Refining an antibody Fv against a thyroglobulin type-1 domain

The surface this antibody covers on a type-1 domain of human thyroglobulin spans one side of a helix, an aromatic patch and an adjoining loop. Structures and outcomes alike are computed, so every change in binding described here is a prediction rather than a measurement.

Target sequence: PTDCEKQRARMQSLMGSQPAGSTLFVPACTSEGHFLPVQCFNSECYCVDAEGQAIPGTRSAIGKPKKC

Starting Fv: VH: EVQLLESGGGLVQPGGSLRLSCAASGFTFILRSMSWVRQAPGKGLEWVSSISVLNDKLYYADSVKGRFTISRDNSKNTLYLQMNSLRAEDTAVYYCARGPGTPPLAIHALDVWGQGTTVTVSS VL: QAVLTQPASLSASPGASASLTCTLRSGISVGSHYIYWYQQKPGSPPQYLLRYATDSDKQQGSGVPSRFSGSKDASANAGILLISGLQSEDEADYYCMIYRNKALVFGGGTKLTVL

A model of the two together, with the target as the first chain:
Amino acid sequence: PTDCEKQRARMQSLMGSQPAGSTLFVPACTSEGHFLPVQCFNSECYCVDAEGQAIPGTRSAIGKPKKC
Amino acid sequence: EVQLLESGGGLVQPGGSLRLSCAASGFTFILRSMSWVRQAPGKGLEWVSSISVLNDKLYYADSVKGRFTISRDNSKNTLYLQMNSLRAEDTAVYYCARGPGTPPLAIHALDVWGQGTTVTVSS
Amino acid sequence: QAVLTQPASLSASPGASASLTCTLRSGISVGSHYIYWYQQKPGSPPQYLLRYATDSDKQQGSGVPSRFSGSKDASANAGILLISGLQSEDEADYYCMIYRNKALVFGGGTKLTVL
Repeated sequence: PTDCEKQRARMQSLMGSQPAGSTLFVPACTSEGHFLPVQCFNSECYCVDAEGQAIPGTRSAIGKPKKC
Repeated sequence: EVQLLESGGGLVQPGGSLRLSCAASGFTFILRSMSWVRQAPGKGLEWVSSISVLNDKLYYADSVKGRFTISRDNSKNTLYLQMNSLRAEDTAVYYCARGPGTPPLAIHALDVWGQGTTVTVSS
Repeated sequence: QAVLTQPASLSASPGASASLTCTLRSGISVGSHYIYWYQQKPGSPPQYLLRYATDSDKQQGSGVPSRFSGSKDASANAGILLISGLQSEDEADYYCMIYRNKALVFGGGTKLTVL
């Protein structure tokens, strides 16, 4: 499995052990297992690089079209 | 309350070894990356090592690669730094610091720091 | 060839503003990095102050007064920490930091004296 797929699986596994209403970031992965170019959490979205790290200056509100 | 408490510092001769511990409380330890940062007497801050969320990745400064090993025991909420082949230039206060839990928000801030533990490497 | 360069010291009067600079090495663009800032008082560990990439992509640390703010000077390839309304408790060492190539890199620090 890729880094994105590993992180996704681990965060999904941890969700079941968290208090109800807890918010955890679960990365979005392509069908090939790479990080999607846009990642969102807590009403904010960022462009990310191949390692899943946010690209500085790319923060935007969720719900707006975002091209990376 | 969120706390980090380092221990295990002391006086050691060059070539010796020490293991530092950092006891964490007040937050979900497994969900945060953790780092060691050191500060030599009268000098600035120097990053030493980090361990990612869920122990997937370990990172080291070039100055310590091959000599230091970062690890964590999530069942004990404890971060470790095994320091081998110690040199005089490793003399410093070693801080434990809490890092980000949710990349890709690109938060690499070290938002909570312990009080530090002093390592002295001297002949 | 330091990755981040900060002046060693800076003095300013109470009530004035101080502008602390963090210059990136030639070849490393300030525009491509978050600049993180920390304050350290004598005998204490550092405290996180804030991070800055752009005016729309920044974060104040928990409990950090709004008189601390970040910016960038692109022509100088530098991050800037602005402290307005200086108070005596602002006398401290200030460090900038970036994340680059899977490492955290600190500047050498600036000692701010409030006189």

Antibody residues are marked HC (heavy chain) or LC (light chain) and numbered sequentially along each chain; unmarked residues belong to the target. Initially, CDR-H2 meets the helix at Arg10 and Leu14, CDR-H3 covers Phe25 and Phe41, and CDR-L2 lies along the loop from Pro56 to Arg59. Each candidate is made from, and compared with, the best design so far, called the baseline.

The first candidate is LC p.His33Lys + LC p.Ser56Arg. The histidine grazes Pro56, and the serine's backbone hydrogen-bonds to Arg59. The candidate ranks about level, so the baseline stays. Lysine remains peripheral and arginine keeps the backbone bond, probably because that bond needs no particular side chain.

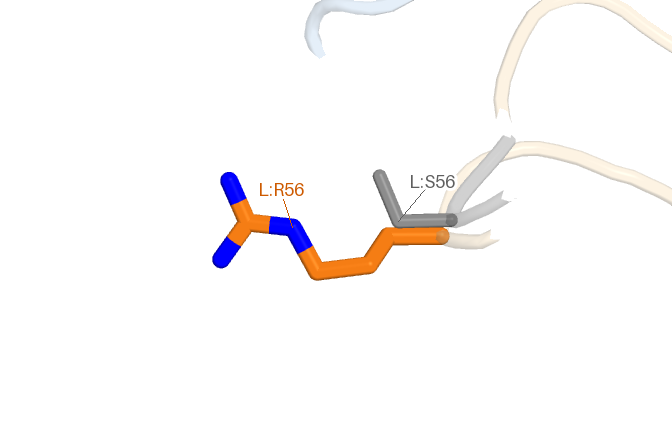
LC p.Ser56Arg, with the old side chain gray and the new one orange; target residues, blue in close-ups, are too distant to appear here. Here and below, any dashes link polar atoms that lie close in one sampled model; the description keeps to bonds found in a majority of the models.

LC p.Ala53Ile enlarges a CDR-L2 alanine that rests against Pro56. The calculation strongly disfavors it, and it is dropped. Isoleucine still meets Pro56, but the pose shifts and LC Asp57 loses its hydrogen bond to the Gly57 backbone. The branched side chain probably needs more room than this site offers.

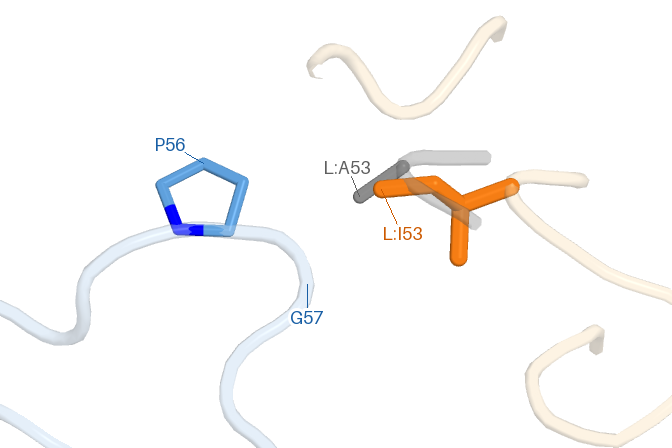
LC p.Ala53Ile beside target Pro56 and Gly57.

Next comes HC p.Leu54Tyr + LC p.Asp57Gln. The CDR-H2 leucine lies against Arg10 and Leu14, while the CDR-L2 aspartate bonds to the Gly57 backbone and contacts Arg59. The pair scores far below the baseline and is discarded. No reliable pose emerges, so new contacts cannot be read. Removing a negative charge beside Arg59 is a plausible cost, but neither substitution is tested alone.

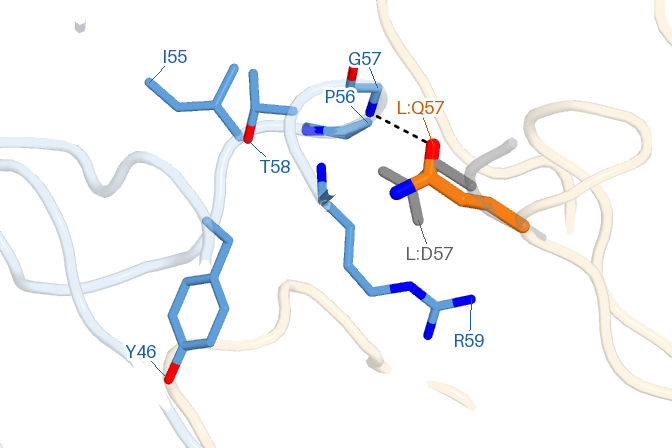
LC p.Asp57Gln with target Tyr46 and the loop from Ile55 to Arg59.

LC p.Ala53Leu returns to the alanine against Pro56, with a side chain that branches farther from the backbone. The modelled interface deteriorates sharply, and alanine stays. The Pro56 contact survives, but the pose moves again, separating HC Pro104 from Phe25 and HC Leu105 from Phe41. Since leucine and isoleucine fare alike, size is a likelier cause than branching position.

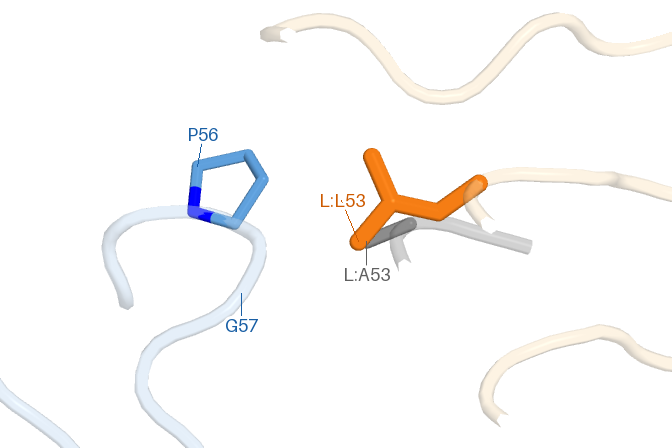
LC p.Ala53Leu beside target Pro56 and Gly57.

HC p.Thr28Tyr + HC p.Leu54Ile changes a CDR-H1 threonine that brushes Gln18 and the leucine on Arg10 and Leu14. The ranking hardly moves, and neither is kept. Tyrosine only skims Gln18 and Pro19, while isoleucine settles on Gln7 and Met11. This looks like an even trade of one helix contact for another.

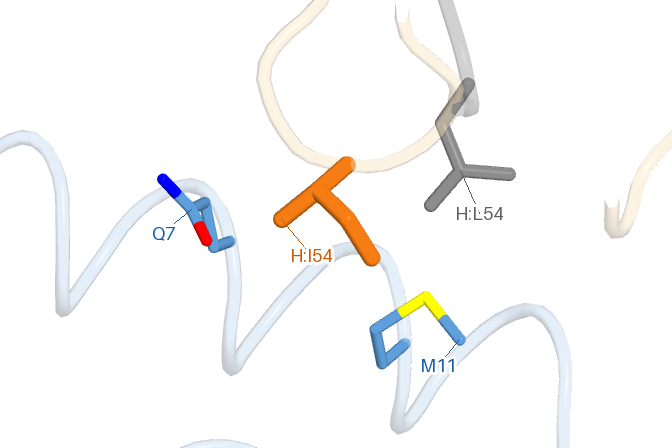
HC p.Leu54Ile with target Gln7 and Met11, the previous binder superimposed on the new pose.

In HC p.Ser52Asn + HC p.Asp56Gly, both in CDR-H2, the serine has no lasting target contact and the aspartate forms a salt bridge with Arg10. The candidate ranks slightly higher and becomes the baseline. Asparagine stays off the target and glycine scarcely reaches Arg10, but the HC Val53 backbone now hydrogen-bonds to that arginine, and HC Ile30 meets Leu14. Glycine's flexibility may let the loop settle enough to repay the lost salt bridge, although asparagine could also contribute.

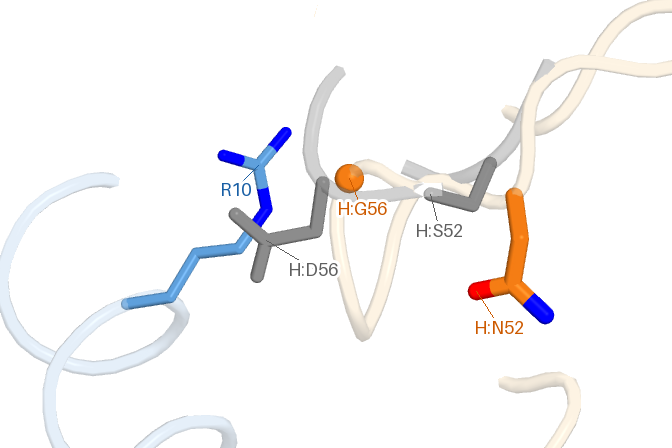
HC p.Ser52Asn + HC p.Asp56Gly near target Arg10, the previous binder superimposed on the new pose.

LC p.Ser56Tyr replaces the serine whose backbone bonds to Arg59. It scores on a par with the baseline and is not adopted. The bond persists, as it does with arginine here, again suggesting that the main chain matters more than the side chain.

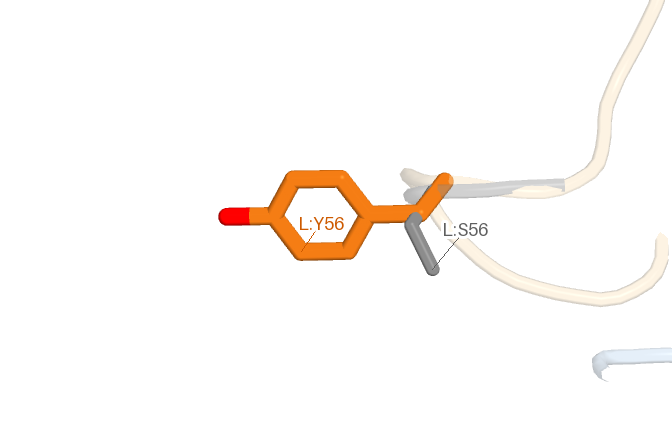
LC p.Ser56Tyr, with no target residue near enough to draw.

HC p.Gly56Lys puts a long, positive side chain where glycine just brushes Arg10. It is slightly inferior by the score, so glycine remains. Lysine lies against Arg10, and the HC Val53 backbone bond disappears. Like charges may repel, but that bond is also absent with aspartate, which suggests that having no side chain helps it form.

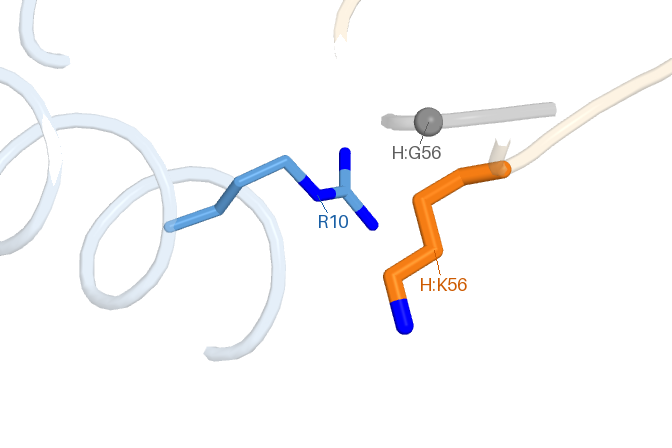
HC p.Gly56Lys beside target Arg10.

In CDR-H3, HC p.Leu105Tyr + HC p.Ala106Asp alters a leucine now touching Phe25, Gln39 and Tyr46, and an alanine grazing Gln53 and Ala54. The calculation is indifferent, and the baseline holds. Tyrosine retains only Phe25 and aspartate finds no stable partner, while HC Pro103 and HC Pro104 take up Tyr46. The loop appears to redistribute its contacts without net benefit.

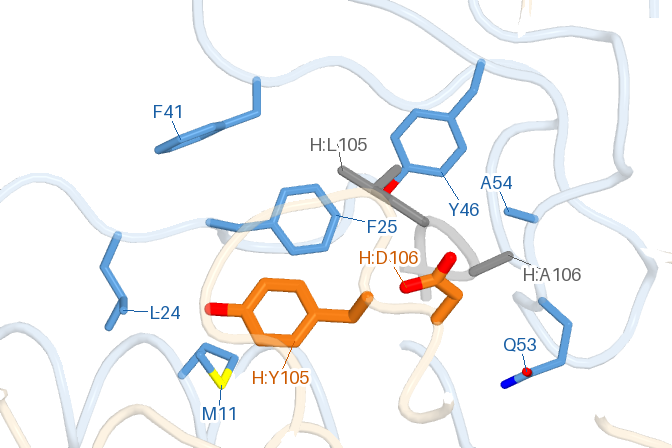
HC p.Leu105Tyr + HC p.Ala106Asp among target residues including Phe25, Tyr46, Gln53 and Ala54.

HC p.Gly99Ala adds a methyl group at the base of CDR-H3, where glycine makes no sustained target contact. The modelled interface improves slightly, and the substitution is carried forward. Alanine does not engage the target either. Elsewhere, HC Leu31 gains Leu14 while CDR-H3 loses some aromatic contacts, which does not explain the result. A less flexible loop base is one possibility.

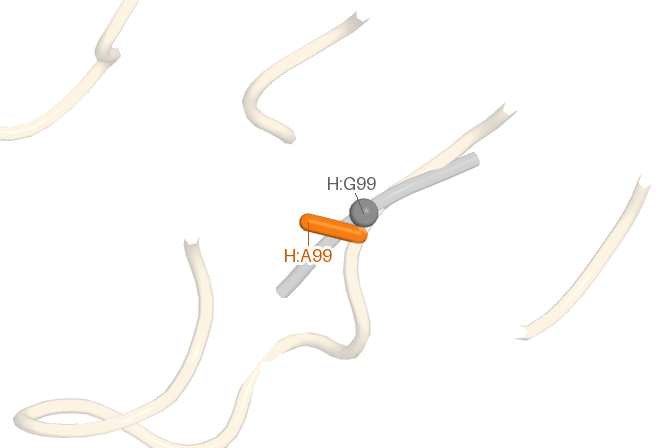
HC p.Gly99Ala, with no target residue within drawing distance.

HC p.His108Leu replaces a CDR-H3 histidine that hydrogen-bonds to Gln53. The candidate roughly ties with the baseline, and histidine stays. Leucine's side chain cannot make that bond and only skims Gln53, so the bond probably adds little, perhaps because water can replace it.

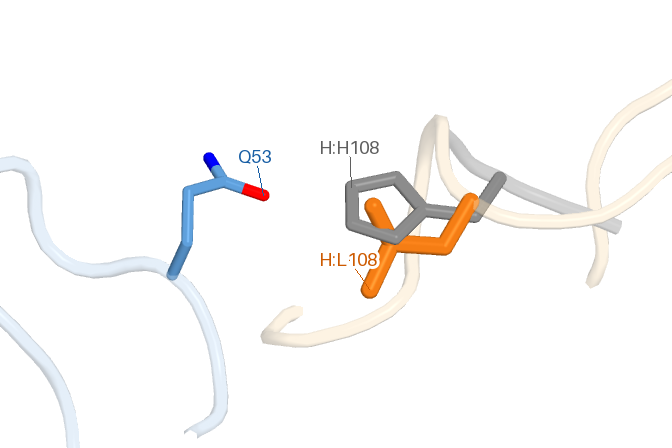
HC p.His108Leu beside target Gln53.

HC p.Asn55Arg + HC p.Pro104Phe changes a CDR-H2 asparagine against Gln7 and a CDR-H3 proline against Ala54. The pair ranks lower and is set aside. Arginine forms a salt bridge with Asp3, and phenylalanine spreads over Phe25, Gln39, Cys40, Phe41, Tyr46 and Ala54. However, HC Ile30 and HC Leu31 leave Leu14, and the backbone bond to Arg10 passes from HC Val53 to HC Leu54. Disturbing the helix contacts or losing proline's rigidity may outweigh the added contacts.

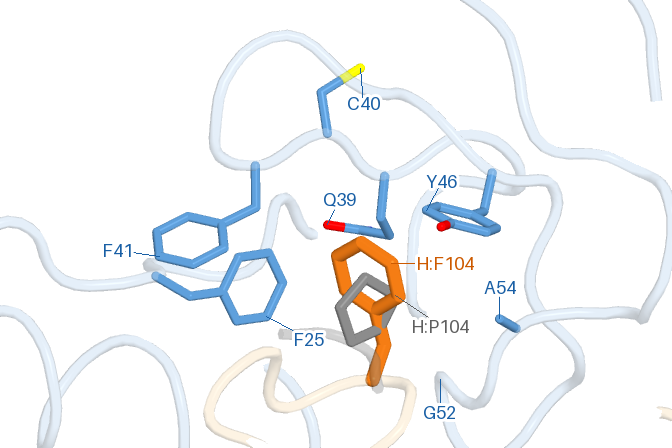
HC p.Pro104Phe among target residues including Phe25, Gln39, Phe41, Tyr46 and Ala54.

For HC p.Leu54Tyr + HC p.Pro103Ser, the leucine now sits on Met11 and Phe25, and the CDR-H3 proline on Phe25 and Phe41. The calculation slightly favors the pair, making it the baseline. Tyrosine keeps the leucine's partners, serine keeps Phe41, and HC Leu105 reaches Arg59. The gain cannot be assigned to either substitution. Tyrosine's acceptability here does cast suspicion on LC p.Asp57Gln in the earlier pairing, though the background differs.

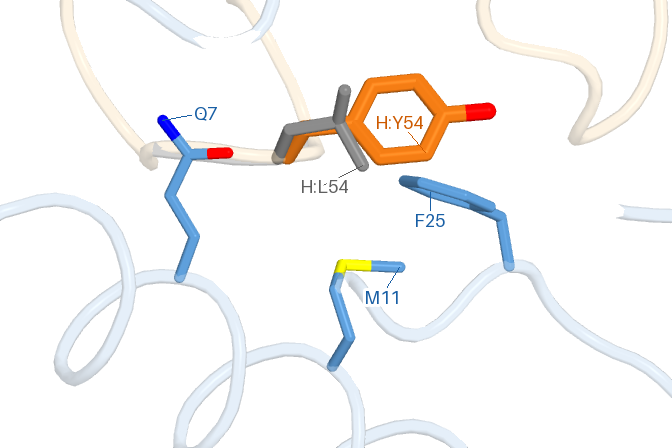
HC p.Leu54Tyr with target Gln7, Met11 and Phe25.

HC p.Tyr54Leu + HC p.Ala106Leu reverts the tyrosine on Met11 and Phe25 and enlarges an alanine that now has no regular target partner. The score is essentially unchanged, so the baseline stands. HC Leu54 holds the same partners and HC Leu106 finds none, suggesting that the first site accepts either hydrophobic shape and the second contributes little.

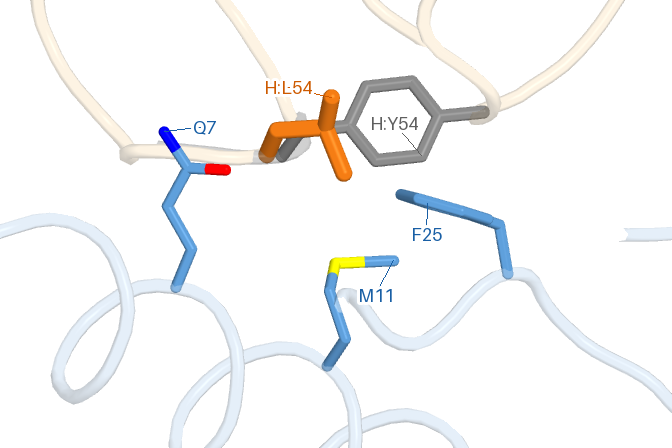
HC p.Tyr54Leu with target Gln7, Met11 and Phe25.

HC p.Ser103Pro + HC p.Leu105Ile changes the serine on Phe41 and the leucine now against Tyr46, Ala54 and Arg59. It ranks alongside the baseline and is not retained. Proline meets Tyr46, while isoleucine moves to Phe25 and Gly52 and bonds through its backbone to Gln53. The HC Val53 bond to Arg10 is lost, so gains and losses may cancel.

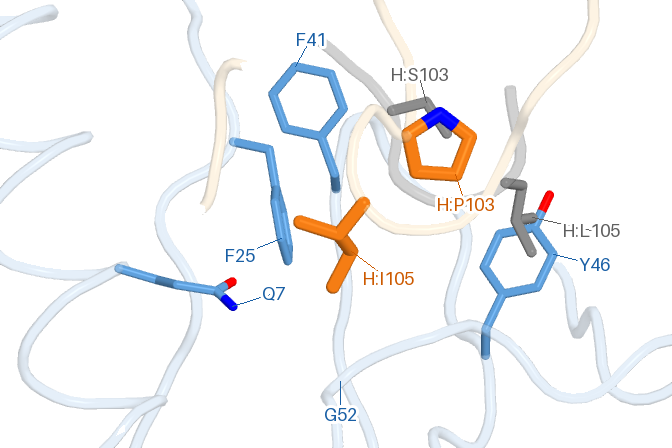
HC p.Ser103Pro + HC p.Leu105Ile with target Phe25, Phe41, Tyr46 and Gly52, the previous binder superimposed on the new pose.

HC p.Tyr54Leu + HC p.Leu105Ile replaces the tyrosine on Met11 and Phe25 and the leucine on Tyr46, Ala54 and Arg59. It scores slightly above the baseline and takes its place. HC Leu54 keeps both partners, and isoleucine stays on Tyr46 and Arg59. HC Thr102 gains Met11 and a hydrogen bond to the Phe25 backbone, while HC Ser103 reaches Phe25. Each substitution also appears in a neutral pair, so the benefit seems to depend on the surrounding residues.

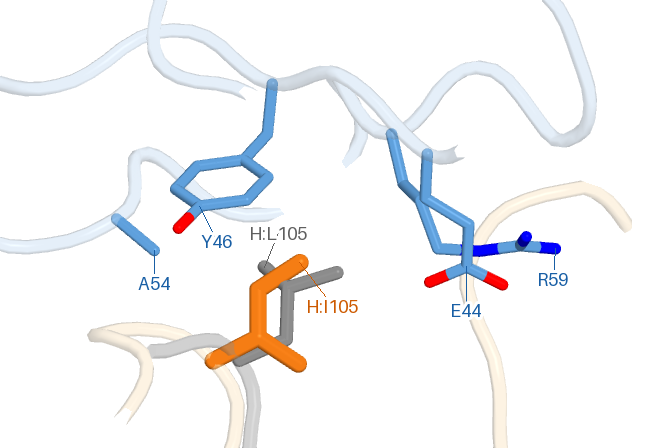
HC p.Leu105Ile with target Glu44, Tyr46, Ala54 and Arg59.

This candidate is the best overall, carrying HC p.Ser52Asn + HC p.Asp56Gly + HC p.Gly99Ala + HC p.Pro103Ser + HC p.Leu105Ile with an unchanged LC. Although each accepted step is slight, it ranks far above the start, and its interface is predicted with confidence.

Final Fv: VH: EVQLLESGGGLVQPGGSLRLSCAASGFTFILRSMSWVRQAPGKGLEWVSSINVLNGKLYYADSVKGRFTISRDNSKNTLYLQMNSLRAEDTAVYYCARAPGTSPIAIHALDVWGQGTTVTVSS VL: QAVLTQPASLSASPGASASLTCTLRSGISVGSHYIYWYQQKPGSPPQYLLRYATDSDKQQGSGVPSRFSGSKDASANAGILLISGLQSEDEADYYCMIYRNKALVFGGGTKLTVL

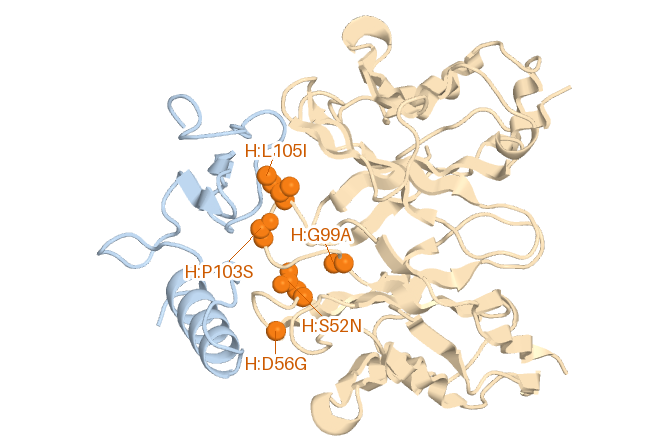
The final complex, with the target pale blue, the binder pale orange and side chains that differ from the start as orange spheres.

On the helix side, the predictions favor hydrophobic cover: HC Ile30 and HC Leu31 on Leu14, and leucine or tyrosine at HC 54 on Met11 and Phe25. Arg10 is served by a backbone bond from HC Val53, with glycine preferred to lysine at HC 56.

Over Phe25, Phe41 and Tyr46, they favor a CDR-H3 tip of modest side chains, HC Thr102, HC Ser103, HC Pro104 and HC Ile105, with alanine at HC 99. Pairs that put an aromatic ring at HC 104 or HC 105 bring no predicted gain, and the former ranks lower despite its extensive contacts.

Along Pro56 to Arg59, they favor keeping LC Tyr34 and the small LC Ala53 against the proline, and LC Asp57, which in the final model bonds to the Gly57 and Thr58 backbones and forms a salt bridge with Arg59. LC 56 tolerates varied side chains. The changes to avoid are added bulk at LC 53 and, less certainly, loss of the acid at LC 57.